Side chains at the interface of a minibinder and a DUF1934 protein

The surface that the binder covered was built largely from the target's beta strands, with loops around the edge. It offered aromatic and aliphatic side chains for packing, interspersed with polar and charged groups. The target was a bacterial DUF1934 domain-containing protein, and the binder was a helical miniprotein of 65 residues.

Target sequence: MRRKKVLLSVTGIAQDINRQEEADEMRLVTTGELSGDTEQGPWHLRYTETQPDSATTDRITFTMDKGTVTMMREGEVSTSMIFSQGSRYEGSYETPWGALEMGVFPTQVRYRVDDEKGEVVLKYQLDIQGHYSSMREMRIRFARSRRS

Starting binder sequence: MEKIIEILEKLSQEPEDALKELRKRLDILPELLKKAKDDKKKQKKIKKIQKKFLKNFVNYNYLGV

Folding the sequences together gives this model.
Amino acid sequence: MRRKKVLLSVTGIAQDINRQEEADEMRLVTTGELSGDTEQGPWHLRYTETQPDSATTDRITFTMDKGTVTMMREGEVSTSMIFSQGSRYEGSYETPWGALEMGVFPTQVRYRVDDEKGEVVLKYQLDIQGHYSSMREMRIRFARSRRS
Amino acid sequence: MEKIIEILEKLSQEPEDALKELRKRLDILPELLKKAKDDKKKQKKIKKIQKKFLKNFVNYNYLGV
Repeated sequence: MRRKKVLLSVTGIAQDINRQEEADEMRLVTTGELSGDTEQGPWHLRYTETQPDSATTDRITFTMDKGTVTMMREGEVSTSMIFSQGSRYEGSYETPWGALEMGVFPTQVRYRVDDEKGEVVLKYQLDIQGHYSSMREMRIRFARSRRS
Repeated sequence: MEKIIEILEKLSQEPEDALKELRKRLDILPELLKKAKDDKKKQKKIKKIQKKFLKNFVNYNYLGV
């Protein structure tokens, strides 16, 4: 199936387990591409993130298949995450300054997607080896854009 | 060199307000490791500082995923 242009909104919420009164929220509205291998999936959503300091642009790919969501980040920092509800994933961030081990424990993984629009909802705990734990929520909403 | 390590250690214990400053601090550390190649105690301290800055960088830059 062909790649289709979409407008997407990404909202991320992170709360440090040790800082209960303060949650960080990030919002991004951008364009990206949606493709599906079949109408039943896998579905691929691709977009880019420019970091707050504008020094780097990373490419993000979300793959939605059989109730599992896989994220791949490629850029200055590279990583992969597999979101399968109730299953812990262990991985690493690869950076120019070294690798950082991390773990993802998803408590909710849901998505709906078709040729016109979609939504991904992820709730998970992110552990960074020995020094930090946070609860994270991520919501991606996207819809086909035909204004080329 | 020892003064620079002490300053970076102090900074690594505080929340970082700006991504540019995290990059600058991370970029200094490889040269410090090179200068401390024969001093395992300093190497361990510098690597600990690096992991703290890197953790803050990753968390600050990659909210959401």

All structures and binding outcomes here were computed with a model, and none was measured. Each step applied one or more swaps to the running best and was judged against it.

At the start, the binder's second helix lay against the target's Q51, D53 and W97. Its third helix ran past the target's W97, L100, Y93 and V77, and its short C-terminal tail reached the target's strands.

Step 1 was V65N, at the end of that tail. The valine had packed against the target's F62, M71, M81 and M138. For this variant, we'd expect binding to be far weaker than the running best's, and it was set aside. The model could not place it reliably, so there were no new contacts to read. Those target side chains are all hydrophobic, and an amide among them would probably give up water without finding hydrogen bonds in return.

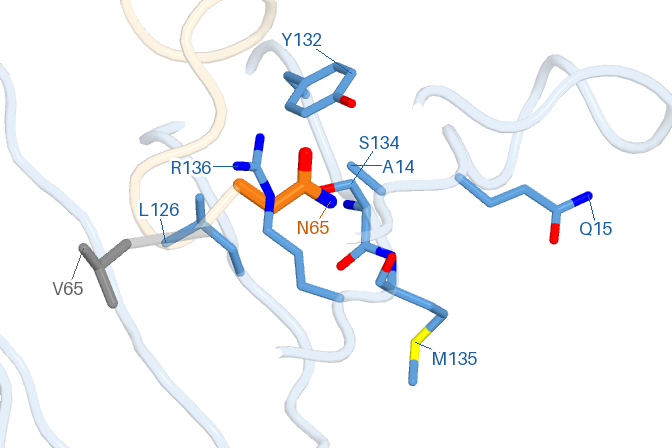
V65N near the target's A14, L126, Y132 and R136, with the old side chain in gray, the new one in orange and target residues in blue. The close-ups each come from a single predicted structure, whose polar contacts are dashed; the discussion ignores those that don't recur across predictions.

Step 2 paired Q50M in the third helix with G64Q in the tail. The binder's Q50 had hydrogen bonded to the backbone of the target's W97, and its G64 had made a backbone hydrogen bond to the target's Y124. Predicted binding went down, and neither swap was kept. Again no dependable pose emerged. Methionine cannot reproduce the glutamine's hydrogen bond, and a long side chain might have crowded the tail, but the two effects could not be separated.

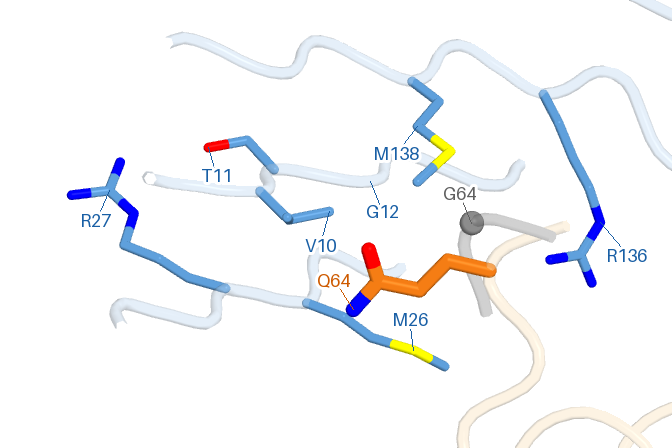
G64Q with the target's V10, G12, M26, R136 and M138.

Step 3 was P30T, in the second helix, where the proline had no lasting contact with the target. Under this variant, interaction with the target was predicted to be favored, and it became the running best. The threonine only grazed the target's W97. Elsewhere the binder's K55 gained packing on the target's L100, while its Q50 lost the hydrogen bond to the target's W97. These contacts explain little. Proline lacks the backbone NH that a helix uses, so replacing it may have let this helix settle better.

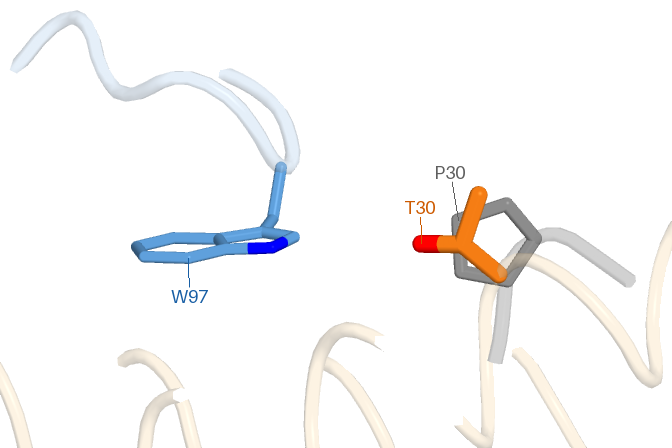
P30T beside the target's W97.

Step 4 was L63N, replacing a tail leucine that had rested on the target's M26. In the modelled complex this was an affinity-neutral change, and the leucine stayed. The asparagine packed on the target's G12 and R136 and hydrogen bonded to the backbone of its I13 and E137, while its own backbone bonded to the target's Y124. Hydrogen bonds at an interface replace bonds to water, which may be why the added ones brought no net gain.

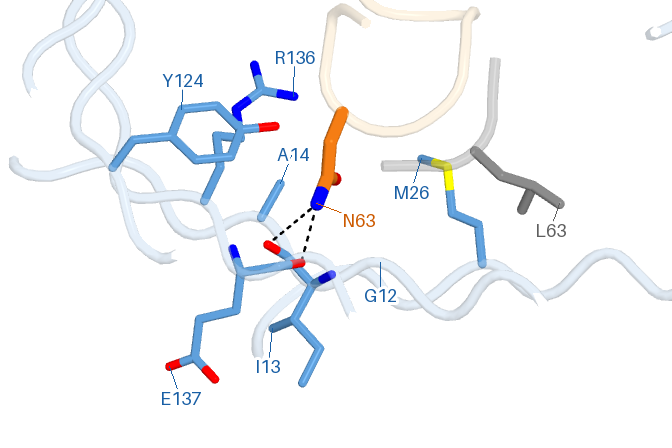
L63N with the target's G12, I13, M26, Y124, R136 and E137.

Step 5 combined L54V, F57V, N59T and L63M. The binder's L54 had packed on the target's T95, W97 and L100, and its F57 on the target's V77 and W97. Its N59 had hydrogen bonded to the target's R136, and its L63 lay on the target's M26. The variant was predicted to keep roughly the affinity of the running best and was not adopted. The valine at 54 still reached the target's W97 and L100, but the one at 57 only brushed V77. The threonine retained a backbone bond to the target's R136, and the methionine lightly touched its V10, R73, Y124 and M138. Smaller hydrophobic residues seemed tolerable on this helix, although gains and losses might have cancelled.

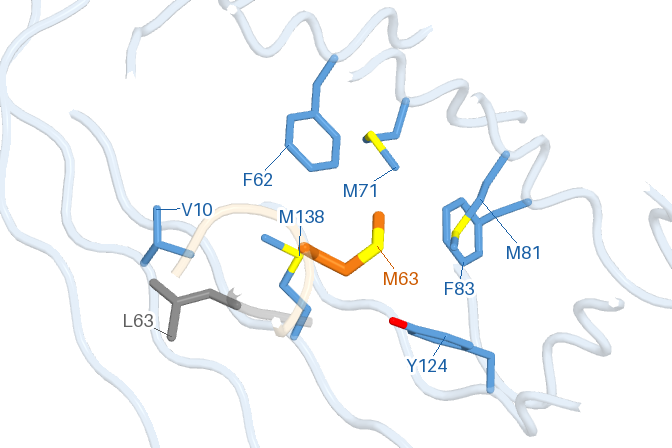
L63M with the target's V10, F62, M71, Y124 and M138.

Step 6 made D27F and N59W. The binder's D27, in the second helix, had hydrogen bonded to the target's W97, and its N59, in the third, to the target's R136. With both swaps in place, modelled binding was far weaker than for the running best, and they were dropped. No trustworthy pose was found. Phenylalanine cannot accept the bond that aspartate did, and tryptophan may have been too bulky at 59. Either could have caused the loss.

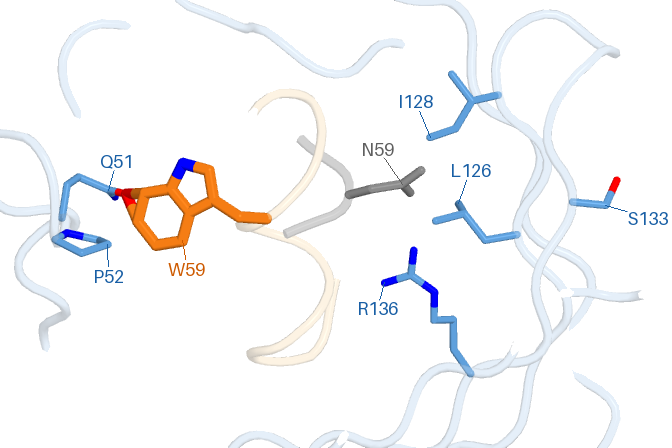
N59W with the target's Q51, L126, I128, S133 and R136.

Step 7 was L54Y, at the third-helix leucine nestled against the target's T95, W97 and L100. We'd expect this variant to bind far more weakly, and it was discarded. Its position on the target was uncertain. Since valine had been tolerated here alongside other swaps, the likely trouble was a large, rigid ring with a polar tip in a space suited to a compact aliphatic group.

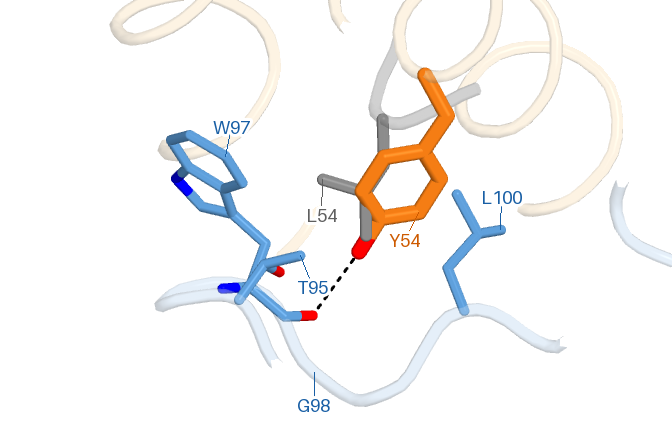
L54Y with the target's T95, W97, G98 and L100.

Step 8 was L26G, at a second-helix leucine that had packed on the target's W97. Predicted binding went sharply down, so the leucine remained. The model settled on no clear arrangement. Glycine leaves no side chain to cover the indole ring and also favors a helix poorly, so both packing and fold may have suffered.

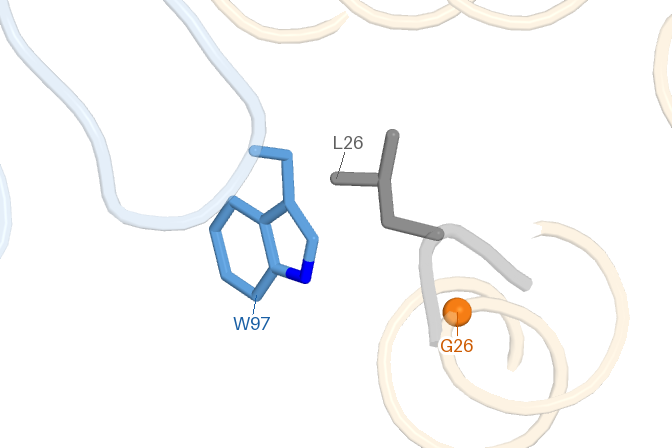
L26G beside the target's W97.

Step 9 brought together L19I, L26D, Q50H and L63Q. The binder's L19 had packed on the target's Q51, and its L63 on the target's M26. Its L26 had leaned on the target's W97, which its Q50 touched only lightly. Interaction was predicted to be strongly disfavored, and none of the swaps went forward. There was no reliable pose to inspect. A charge in place of the hydrophobic contact at 26 was a plausible cause, in keeping with step 8, but it was not tested alone.

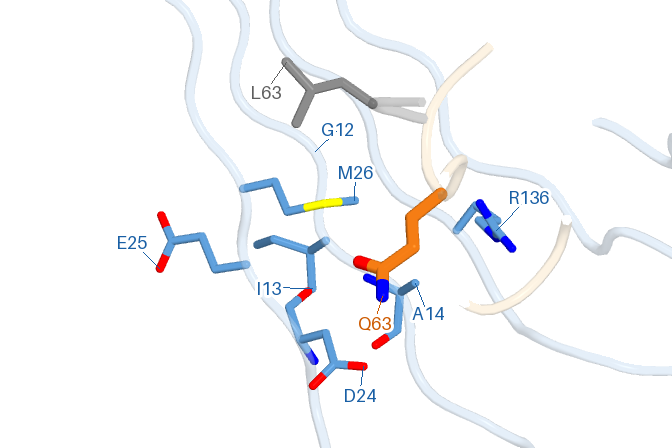
L63Q with the target's G12, A14, D24, M26 and R136.

Step 10 was N59M with L63M. The binder's asparagine had bonded to the target's R136 through both side chain and backbone, and its leucine had packed on the target's M26. The pair was computed to be affinity-enhancing and became the running best. The methionine at 59 lay lightly against the target's I128, Y132 and R136, and the one at 63 preserved the packing on the target's M26. Farther away, the binder's L19 backbone and R23 gained hydrogen bonds to the target's D53 and S54, respectively. The asparagine's bonds were evidently dispensable, though the sparse new contacts did not show which swap helped.

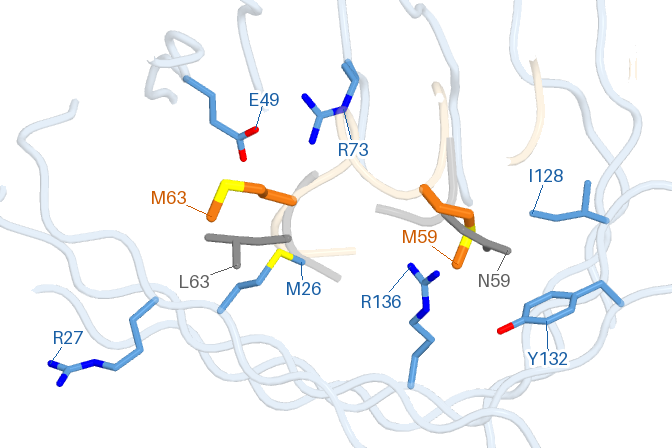
L63M and N59M with the target's M26, I128, Y132 and R136.

Step 11 made M59I and G64N. The binder's M59 had only skimmed the target's I128, Y132 and R136, and its G64 the target's M138. The variant was predicted to gain affinity, and both swaps were carried forward. The isoleucine packed on the target's Y132. The asparagine packed on the target's M26 and hydrogen bonded to its E49, with a backbone bond to its Y124. Both positions had gone from glancing to definite contact, so either might have contributed. Asparagine is shorter than the glutamine of step 2 and may have fitted better, although the surrounding sequence also differed.

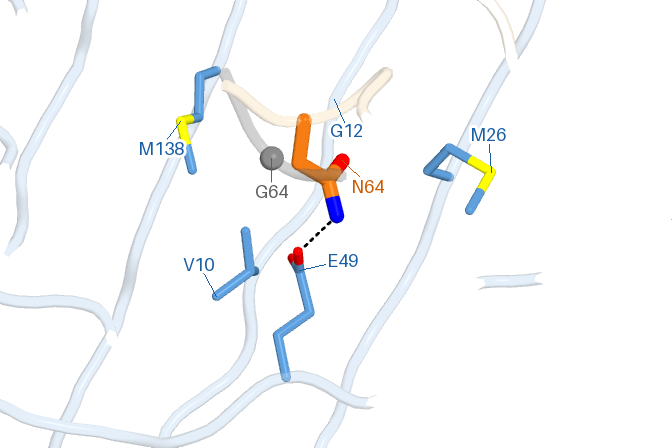
G64N with the target's V10, G12, M26, E49 and M138.

Step 12 was F57H with Y62L, both in the third helix. The phenylalanine had packed on the target's W97, and the tyrosine on its Q51, R73 and V77. With these in place, predicted binding was much weaker, and the pair was rejected. The binder shifted on the target. The histidine still met the target's W97 and bonded to its Y93, while the leucine lay against its M81, Y93 and M102. The binder's E16 and L19 lost contact with the target's D53. Giving up the packing around the target's Q51 and V77 may have allowed the shift, though a more polar ring at 57 could also have mattered.

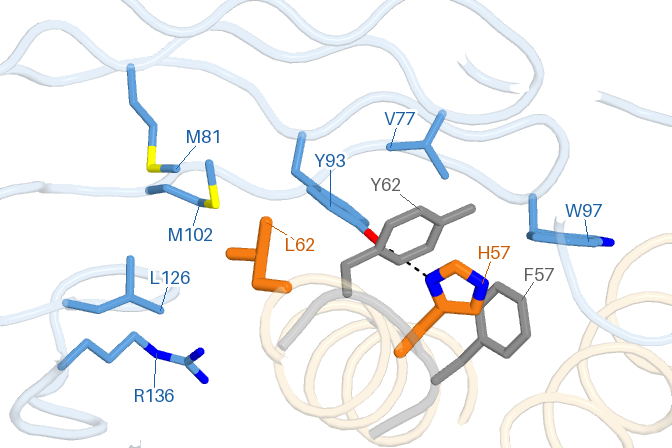
Y62L and F57H with the target's V77, M81, Y93, W97 and M102.

Step 13 was N61Y, near the end of the third helix. The asparagine had packed on the target's D53 and hydrogen bonded to its side chain and backbone. We'd expect far weaker binding for this variant, and the running best was unchanged. The tyrosine left the target's D53, packed on its Q51 and V77, and bonded to its T56. The binder's Y62 had already been using the target's Q51 and V77, so the neighboring rings may have competed for one site while the asparagine's bonds went unreplaced.

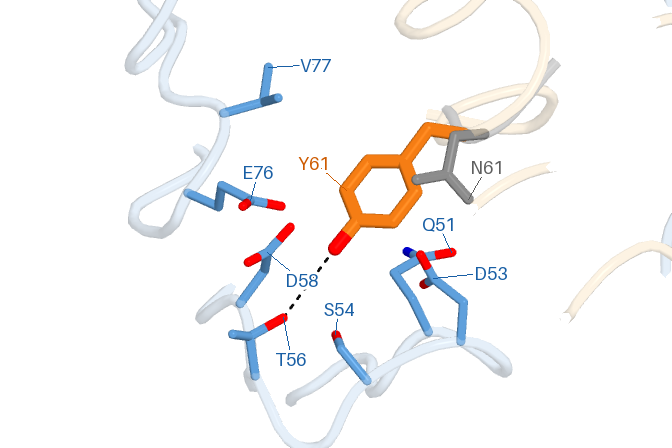
N61Y with the target's Q51, D53, T56 and V77.

Step 14 combined R23F and V65Y. The binder's R23, in the second helix, had formed salt bridges with the target's D53 and E76 and packed on its W97. The binder's V65 had sat among the target's F62, M71 and M138, with a backbone bond to its R73. Predicted binding fell steeply, and both swaps were abandoned. The model gave no credible pose. One swap removed a positive charge between acidic groups, and the other may have overfilled the valine's pocket. Their shares of the loss were unknown.

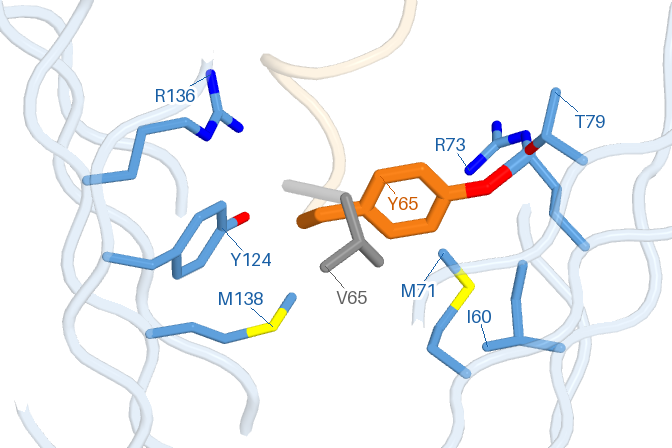
V65Y with the target's M71, R73, Y124 and M138.

Step 15 made L26M, N61Y, Y62T and M63R. The binder's L26 had packed on the target's W97, and its N61 had bonded to the target's D53. Its Y62 had covered the target's Q51, R73 and V77, and its M63 had lain on the target's D24 and M26, with a backbone bond to R136. Interaction was predicted to be favored, and the whole set entered the running best. The new methionine kept the contact with the target's W97, and the arginine packed on the target's M26. The tyrosine at 61 packed on the target's Q51, D58, E76 and V77 and hydrogen bonded to its T56 and D58. The threonine packed on the target's R73 and made a backbone bond to its R136.

N61Y alone had fared badly in step 13, so its effect depended on the swaps around it. Shrinking position 62 plausibly made room for the ring at 61, although the changes at 26 and 63 could also have contributed.

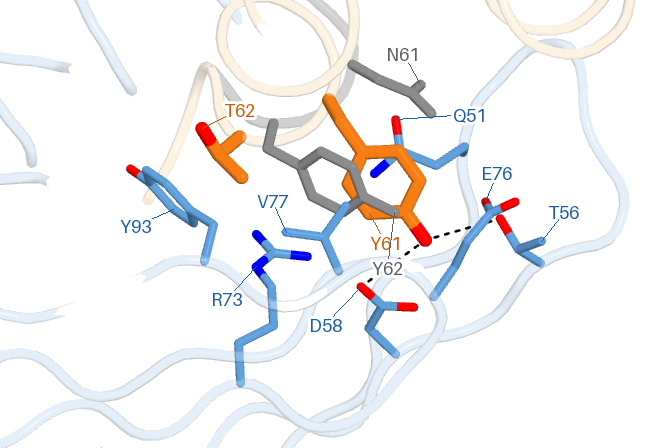
N61Y and Y62T with the target's Q51, T56, D58, R73, E76 and V77.

Step 16 was K51T, at a third-helix lysine in slight contact with the target's L100 and Q129. This was computed to be an affinity-enhancing change, and it was kept. The threonine touched the same residues just as lightly, so local contacts did not explain the gain. Elsewhere the binder's P15 and D17 engaged the target's R19, by packing and a salt bridge respectively, and its R23 formed a salt bridge with the target's D53. A small adjustment of the whole binder may have been responsible.

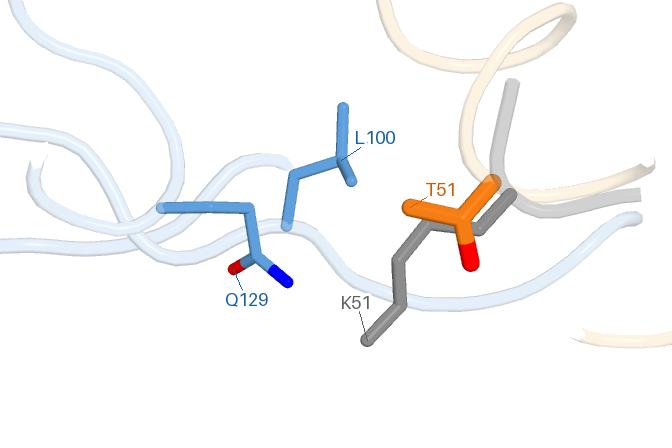
K51T with the target's L100 and Q129.

Step 17 paired E16D with D27R. The binder's E16, in a loop, had just reached the target's R19, and its D27 had hydrogen bonded to the target's W97. The variant was predicted to lose affinity and was not kept. The shorter aspartate at 16 made no persistent contact, and the arginine merely brushed the target's W97. An arginine side chain cannot accept a hydrogen bond from the indole NH, which offered a likely reason, although the swap was not isolated.

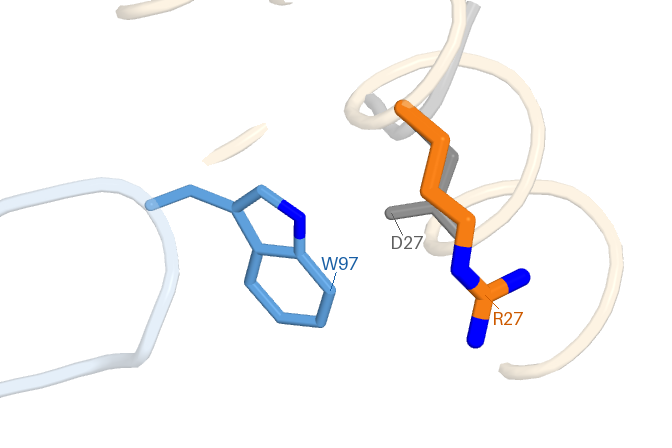
D27R beside the target's W97.

The best design overall was the one from step 16. It carried L26M, P30T, K51T, N59I, N61Y, Y62T, L63R and G64N, had a confidently modelled interface, and was predicted to bind far better than the starting design.

Final binder sequence: MEKIIEILEKLSQEPEDALKELRKRMDILTELLKKAKDDKKKQKKIKKIQTKFLKNFVIYYTRNV

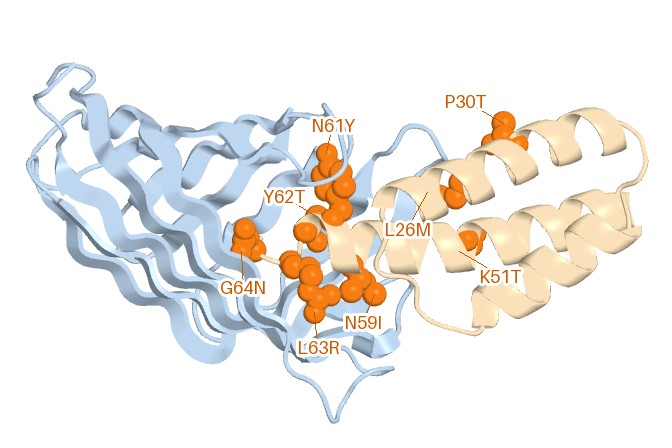
The final complex, with the target in pale blue, the binder in pale orange and the side chains that differ from the start as orange spheres.

Taken together, the predictions favored hydrophobic cover for the target's W97 and L100, supplied by leucine or methionine at binder position 26, a compact aliphatic residue at 54, and the binder's F57 and V58. They also favored a small hydrophobic residue at binder position 65, among the target's F62, M71 and M138. The clearest things to avoid, each tested alone, were glycine at 26, tyrosine at 54 and asparagine at 65.

Around these anchors, with less certainty because the swaps came in groups, the predictions favored arginine at binder position 23 for the target's D53 and E76, aspartate at 27 for its W97, asparagine at 64 for its E49, and an aliphatic residue at 59 near its I128. Tyrosine at binder position 61 did well with threonine at 62 and badly beside a second tyrosine. Position 63 was permissive, and its final arginine formed salt bridges with the target's D16 and D24. Threonine was favored over proline at binder position 30 and over lysine at 51, although neither threonine made much contact with the target.